# Nanobody mutations at an acidic site on dihydroneopterin aldolase

Charged side chains are well served by water, so a binder that buries them must replace the interactions they lose. This site on 7,8-dihydroneopterin aldolase from Imperialibacter poses that problem: its helices and loops carry many carboxylates among a few nonpolar residues.

Target: MQGKIALKGLMFHSFHGVHSFERERGNDFRIDLVFQTDISKAALSDKLADTLDYEEVYQIVAEIMEVPVNLLEHLAYKISEKLFEEYTEVKILDITVAKILPPLEGRCEESSVSLVRHR

Starting nanobody: QVQLQESGGGLVQAGGSLKLSCTASGLTSDISALGWFRQIARKKREFVASISSDGRYTNYLDSVKGRFIISRDDAKNTLYLQMNSLKPEDTAVYYCAALRGLRRIRRPELYDYWGQGTQVTVSS

The predicted pose of the binder on its target:
Amino acid sequence: MQGKIALKGLMFHSFHGVHSFERERGNDFRIDLVFQTDISKAALSDKLADTLDYEEVYQIVAEIMEVPVNLLEHLAYKISEKLFEEYTEVKILDITVAKILPPLEGRCEESSVSLVRHR
Amino acid sequence: QVQLQESGGGLVQAGGSLKLSCTASGLTSDISALGWFRQIARKKREFVASISSDGRYTNYLDSVKGRFIISRDDAKNTLYLQMNSLKPEDTAVYYCAALRGLRRIRRPELYDYWGQGTQVTVSS
Repeated sequence: MQGKIALKGLMFHSFHGVHSFERERGNDFRIDLVFQTDISKAALSDKLADTLDYEEVYQIVAEIMEVPVNLLEHLAYKISEKLFEEYTEVKILDITVAKILPPLEGRCEESSVSLVRHR
Repeated sequence: QVQLQESGGGLVQAGGSLKLSCTASGLTSDISALGWFRQIARKKREFVASISSDGRYTNYLDSVKGRFIISRDDAKNTLYLQMNSLKPEDTAVYYCAALRGLRRIRRPELYDYWGQGTQVTVSS
């Protein structure tokens, strides 16, 4: 039974960006993750050990968000690489990395990068 | 009941090779990965390599990448670790282990099943 496990709306205040004021003051970021994997074992067993531990996933993302990088694309790549390295049963990962209220001349609610990666 | 038994350890000179084996019985459908860990005295077990339950995906500790090769033979229910270009710092007790579920493959504390270990000693 193929299914989707999602962690959406992970919020961080972090210092990613190319501008010095971004590195100094930071921006708010949202991370959305969707894992496509076989959910049959957890669906049948009702056991926590048979599903993805979202607290562990959160910690992985949080560690990466602590180290400033320049581009949202690079951030999305780093997060997806680490998740594939850590979770061998995850086959497909959708990730969105959004910078909230990015510094533009006009009003913009977010700028974002979305990736779909296959193992 | 899941049972794991390692073999193939021993003494080898630096630069040499060894092939470790782990026979497995009683593996259940919820096993997501098989792995090798190593332990130097009085230290925590260190991740060495893993292979997914379907055999398609492997992972390695950076310091062994390119020197060690994990593989499995499903017909024999056997996991292997081919260790090449061995160094004195590879000296350790090597353990075979099995992981249940969607858990982090590099965390020894998350593995439910362990073998008894086999000693590998690399002399200079």

All structures and outcomes here come from computation, not experiment. Numbering is sequential along each chain rather than by an antibody scheme. Mutations are always in the nanobody, and each mutant is compared with the baseline, the best design so far.

## Asp30 to Gly, Ser32 to Thr, Leu102 to Phe

The starting nanobody has no reliable pose, so the original contacts of these CDR1 and CDR3 residues are unknown. Predicted affinity increases, and this mutant becomes the baseline. Phe102 lies against target Thr37, Thr51, Leu52, Tyr87, Glu89 and Val90, and shares a backbone hydrogen bond with target Ala49. Thr32 meets target Glu89, while Gly30 grazes target Lys41. The ring plausibly provides a nonpolar anchor, but no mutation is isolated.

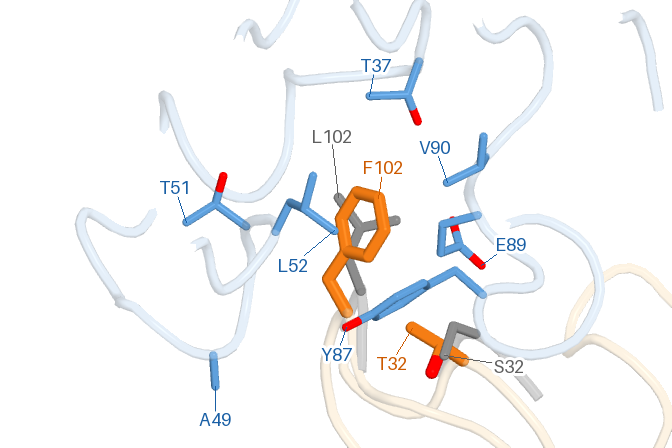
Leu102 to Phe and Ser32 to Thr near target Leu52, Tyr87 and Glu89, with old side chains gray, new ones orange and target residues blue. Throughout, dashed lines are the polar contacts of just the one model drawn; the discussion ignores those that don't recur across predictions.

## Arg100 to Glu

Arg100 in CDR3 sits near the similarly charged target Lys47. Reversing its charge is predicted to be tolerated without gain, so the baseline stays. Glu100 finds no lasting partner, although nanobody Asn59 gains a hydrogen bond to the backbone of target Glu85. Position 100 appears peripheral.

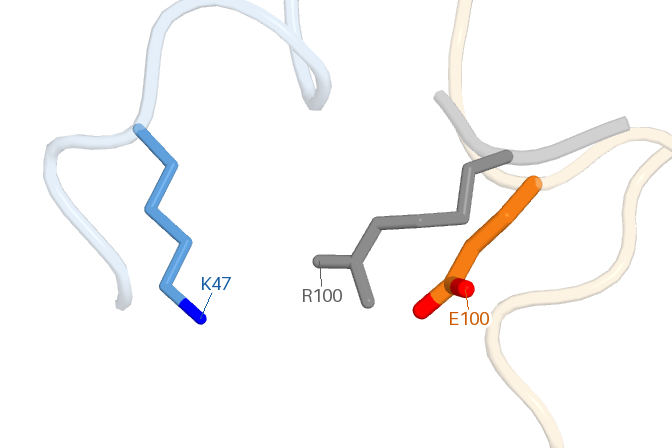
Arg100 to Glu, with target Lys47.

## Arg104 to Tyr, Arg107 to Gly, Leu110 to Tyr

In CDR3, Arg104 rests on target Ile60 and Tyr87 and forms a salt bridge with Glu86, despite nearby Lys82. Arg107 and Leu110 brush target Glu86 and Glu56, respectively. The mutant is expected to be a far weaker binder. No credible pose remains, perhaps because two positive charges leave an acidic surface.

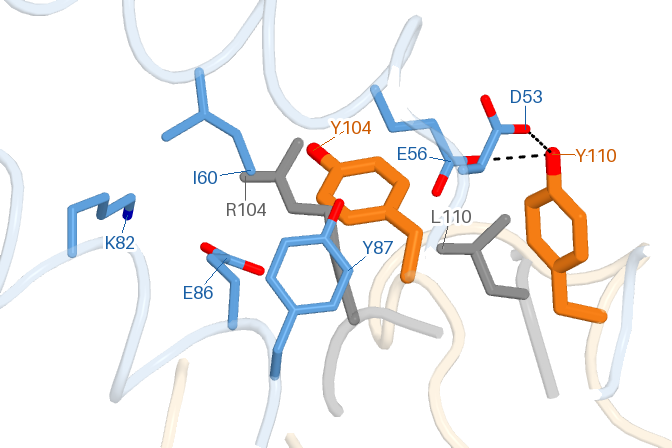
Arg104 to Tyr and Leu110 to Tyr, with target Glu56, Ile60, Glu86 and Tyr87.

## Ile105 to Phe

Ile105 in CDR3 contacts target Glu86 and Thr88, bonding backbone to backbone with Glu86. The modelled interface deteriorates, and the pose becomes uncertain. A rigid ring may fit poorly beside this polar backbone pairing.

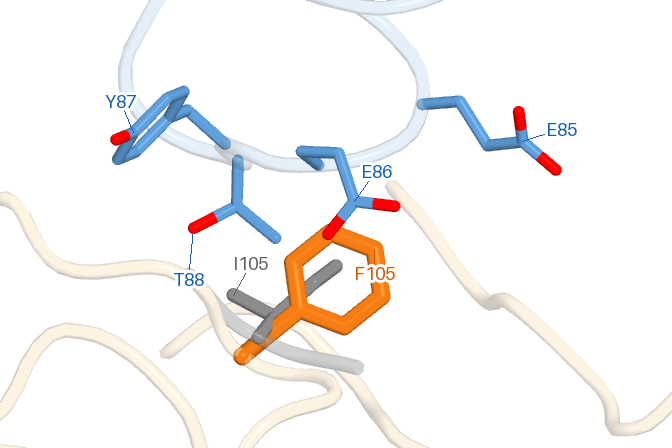
Ile105 to Phe beside target Glu86 and Thr88.

## Ser29 to Asp, Gly30 to Ala, Phe102 to Tyr

Ser29 and Gly30 skim target Lys41, while Phe102 occupies the patch around target Leu52 and Val90. Together the mutations are predicted to diminish binding. No dependable pose results. Burying the tyrosine hydroxyl could be costly, though the CDR1 changes may also matter.

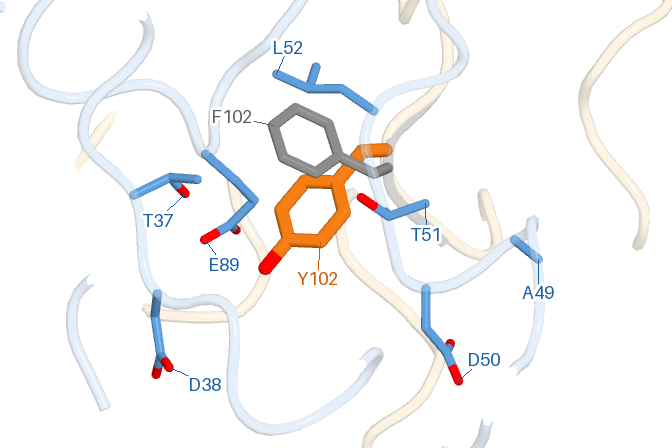
Phe102 to Tyr, with target Thr37, Ala49, Leu52 and Glu89.

## Thr32 to Asn, Tyr57 to Trp, Ile105 to Arg

Thr32 touches target Glu89, Tyr57 in CDR2 leans on target Arg119, and Ile105 adjoins target Glu86. Predicted affinity decreases sharply. With three contacts altered and no trustworthy pose, the cause is unresolved.

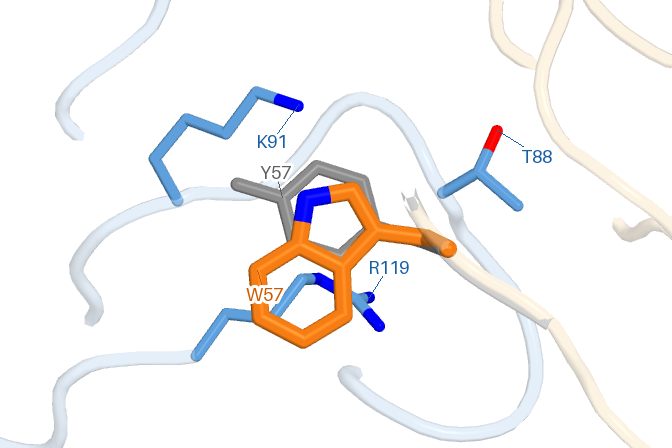
Tyr57 to Trp near target Thr88 and Arg119, with the mutant overlaid on the baseline pose.

## Arg106 to Ser

Arg106 in CDR3 forms a salt bridge with target Glu85. The mutation is predicted to boost binding and joins the baseline. Ser106 hydrogen-bonds to target Glu86 through both backbone and side chain, and nanobody Phe102 gains contact with target Asp50. Short hydrogen bonds may hold the loop better than a flexible ion pair does.

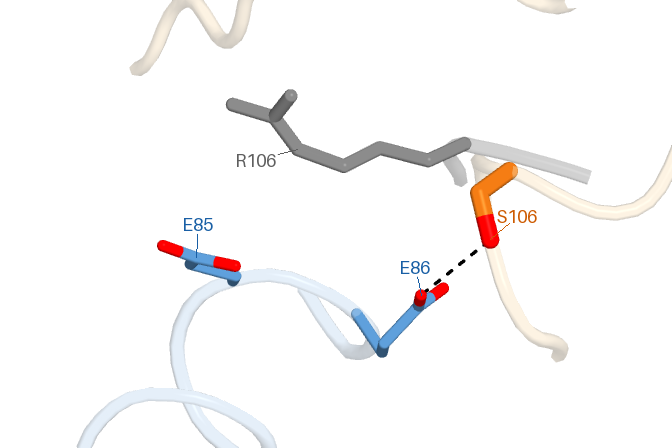
Arg106 to Ser beside target Glu85 and Glu86.

## Tyr57 to Asn, Asn59 to Ala, Gly101 to Leu

Tyr57 contacts target Arg119, Asn59 grazes target Glu85, and Gly101 in CDR3 skirts target Ala49 and Asp50. This combination is predicted to be severely damaging. The pose is no longer reliable, possibly through lost aromatic packing or crowding beside Phe102.

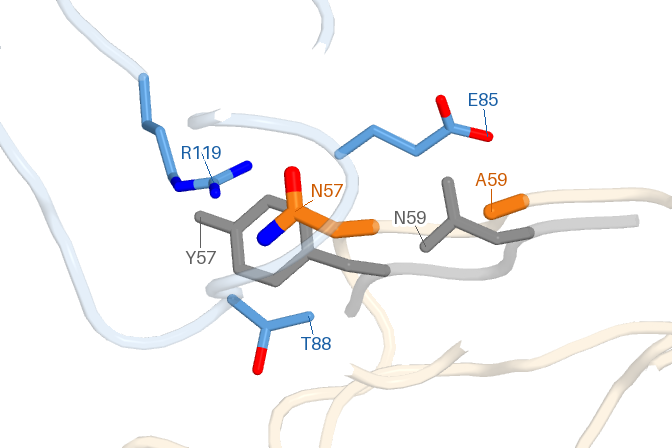
Tyr57 to Asn and Asn59 to Ala, with target Glu85, Thr88 and Arg119.

## Gly30 to Ser, Tyr57 to Arg, Arg103 to Leu

Gly30 lies at the edge of target Lys41, Tyr57 against target Arg119, and Arg103 in CDR3 against target Ala49. A much weaker binder is expected. No convincing pose emerges. Arg57 could repel target Arg119, while Leu103 removes a charge suited to this surface.

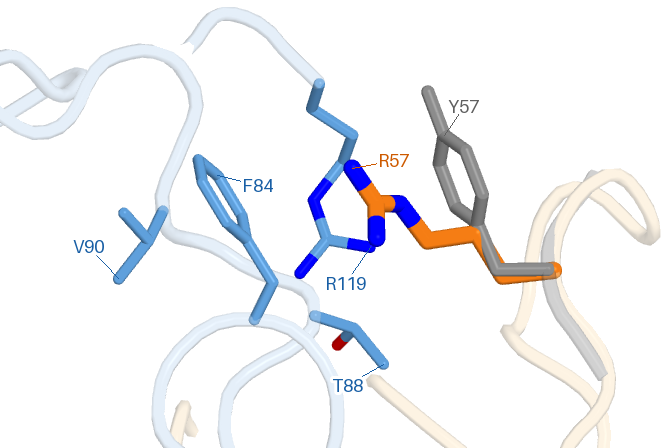
Tyr57 to Arg near target Thr88 and Arg119, superimposed on the baseline pose.

## Gly101 to Arg

Gly101 makes only glancing contact with target Ala49 and Asp50. Predicted affinity decreases. Arg101 hydrogen-bonds to target Thr37 and the Asp38 backbone, and nanobody Thr32 and Phe102 gain hydrogen bonds to target Glu89. However, Phe102 loses its backbone bond to target Ala49 and its packing on Tyr87, suggesting that the new bonds come at the cost of an unseated anchor.

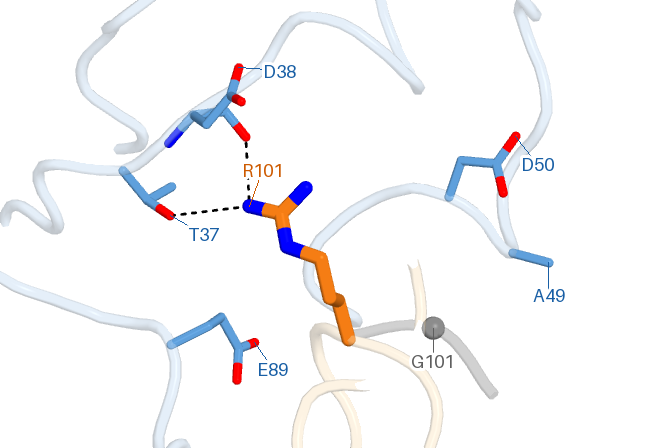
Gly101 to Arg, with target Thr37, Asp38, Ala49 and Glu89.

## Ile105 to Lys

Ile105 now lies against target Glu85 and Glu86, hydrogen-bonding to the latter through its backbone. The modelled interface improves greatly, and Lys105 enters the baseline. It keeps those bonds and adds a salt bridge to target Glu89, which nanobody Thr32 no longer presses against. Arg103 gains a salt bridge to target Glu56, and Tyr57 reaches target Thr88. Lysine's reach and charge probably both help, although the earlier combination containing Arg105 cautions against assuming that any cation will serve.

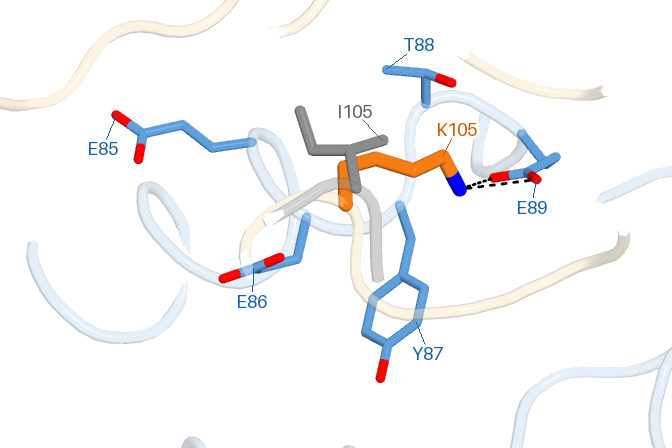
Ile105 to Lys, with target Glu85, Glu86 and Glu89.

## Ser53 to Gly, Arg100 to Glu, Gly101 to Lys

Ser53 in CDR2 and Arg100 have no persistent partners, and Gly101 brushes target Ala49 and Glu89. Predicted affinity is essentially unchanged, so the baseline stands. Gly53 remains free, Glu100 grazes target Lys41, Lys101 rests on target Ala49, and Arg103 gains a salt bridge with target Asp53. These additions seem to bring no net benefit.

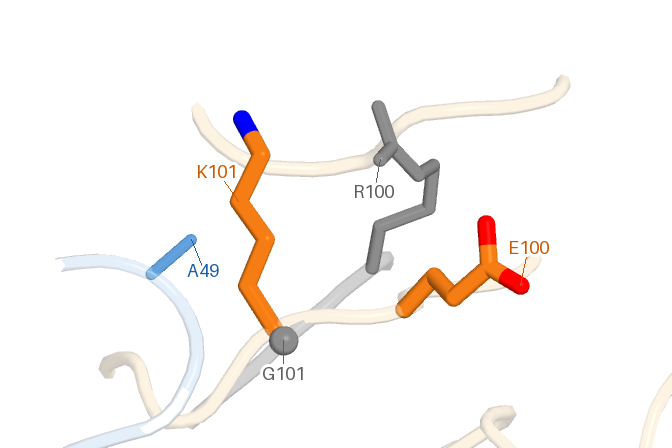
Gly101 to Lys and Arg100 to Glu, with target Ala49.

## Gly101 to Lys

Here Gly101, lightly touching target Ala49 and Glu89, changes alone. The mutation is predicted to be highly damaging, and the pose becomes unreliable. Gly53 or Glu100 apparently compensated in the preceding mutant, perhaps through charge balance in the case of Glu100, but the contacts do not establish how.

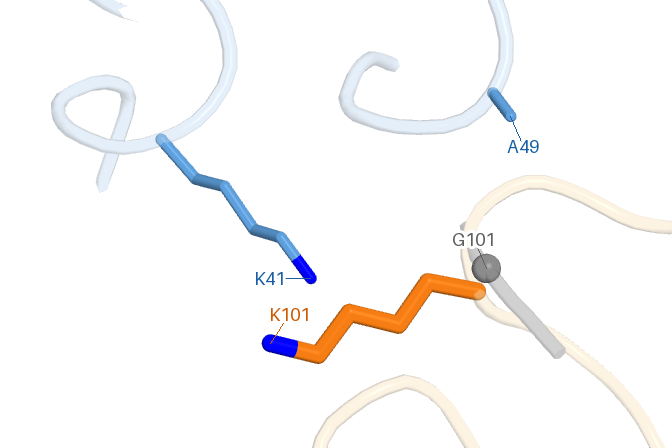
Gly101 to Lys near target Lys41 and Ala49, with the mutant placed on the baseline pose.

## Arg56 to Thr, Tyr57 to Arg, Arg103 to Gln

Arg56 in CDR2 has no steady partner, Tyr57 contacts target Thr88 and Arg119, and Arg103 pairs with target Glu56. The modelled interface deteriorates markedly. Thr56 stays free, Arg57 brings like charge near target Arg119, and Gln103 loses the salt bridge. Nanobody Arg107 switches from target Glu63 to Glu56, and Arg104 loses its backbone bond to Glu56. Repulsion and disrupted pairing may both contribute.

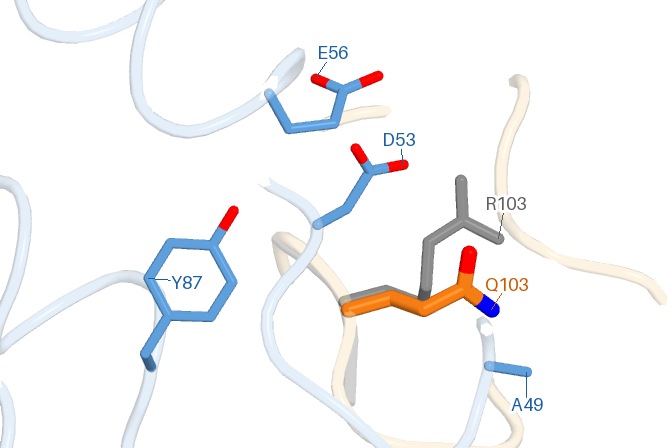
Arg103 to Gln, with target Ala49, Glu56 and Tyr87.

## Thr32 to Pro, Lys105 to Ile, Ser106 to Arg

Thr32 skims target Glu89, Lys105 forms a salt bridge with it, and both Lys105 and Ser106 hydrogen-bond to target Glu86. Predicted affinity decreases steeply, with no dependable pose. Undoing two favorable mutations is a likely cause, and proline may also distort CDR1.

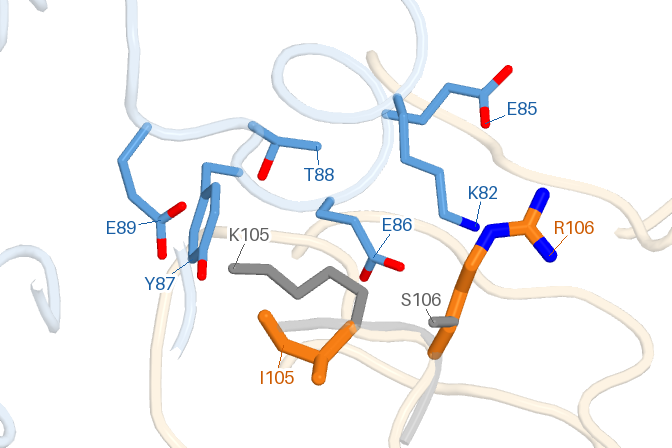
Lys105 to Ile and Ser106 to Arg near target Glu85, Glu86 and Glu89, overlaid on the baseline pose.

## Arg103 to Tyr, Lys105 to Asn, Arg107 to Phe

These residues form salt bridges with target Glu56, Glu89 and Glu63, respectively. The mutant is expected to be a much weaker binder. Tyr103 rests on target Ala49, Asn105 hydrogen-bonds to the backbone of target Glu85 and Glu86, and Phe107 finds no partner. Nanobody Tyr57 and Phe102 also lose some packing. Neutral contacts apparently cannot replace the ion pairs collectively.

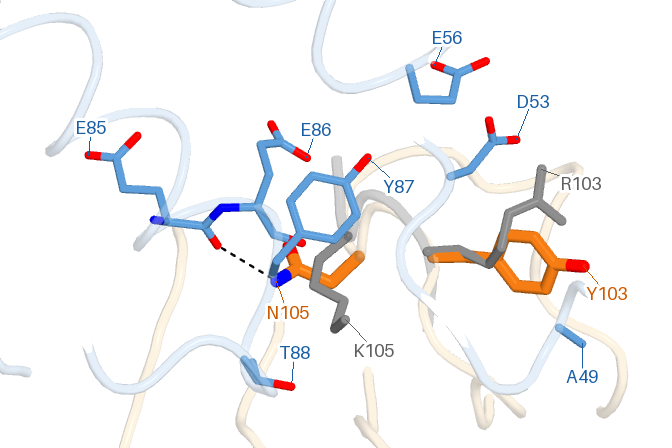
Lys105 to Asn and Arg103 to Tyr, with target Ala49, Glu56, Glu86 and Glu89.

## What the predictions favor

The best design carries Gly30, Thr32, Phe102, Lys105 and Ser106. It is predicted to bind far more strongly than the starting nanobody, with moderate confidence in the modelled interface.

Best design: QVQLQESGGGLVQAGGSLKLSCTASGLTSGITALGWFRQIARKKREFVASISSDGRYTNYLDSVKGRFIISRDDAKNTLYLQMNSLKPEDTAVYYCAALRGFRRKSRPELYDYWGQGTQVTVSS

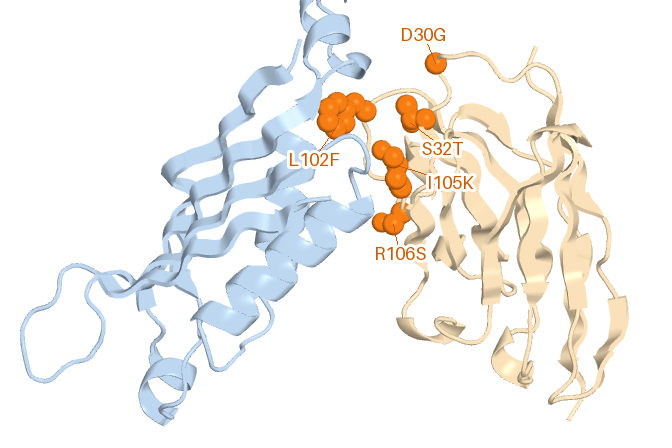
The whole complex, with the target pale blue, the nanobody pale orange and side chains that differ from the start as orange spheres.

CDR3 carries most of the interface. The predictions favor a nonpolar ring at nanobody position 102, against target Leu52, Tyr87 and Val90, followed by well-placed positive charges: Arg103 for target Glu56, Arg104 for Glu63 and Glu86, Lys105 for Glu89, and Arg107 for Glu63. Position 106 prefers a small hydrogen-bonding side chain, which joins the backbone of Lys105 in holding target Glu86. In CDR2, Tyr57 supplies aromatic packing on target Thr88 and Arg119. Support for Phe102, Tyr57 and these arginines comes from contacts and combined mutations only.

The predictions discourage phenylalanine at 105, removing several paired CDR3 charges, placing a cation beside target Arg119, and enlarging Gly101 without compensating changes. Even on this acidic surface, added positive charge appears useful only where it meets a carboxylate and leaves the aromatic anchor seated.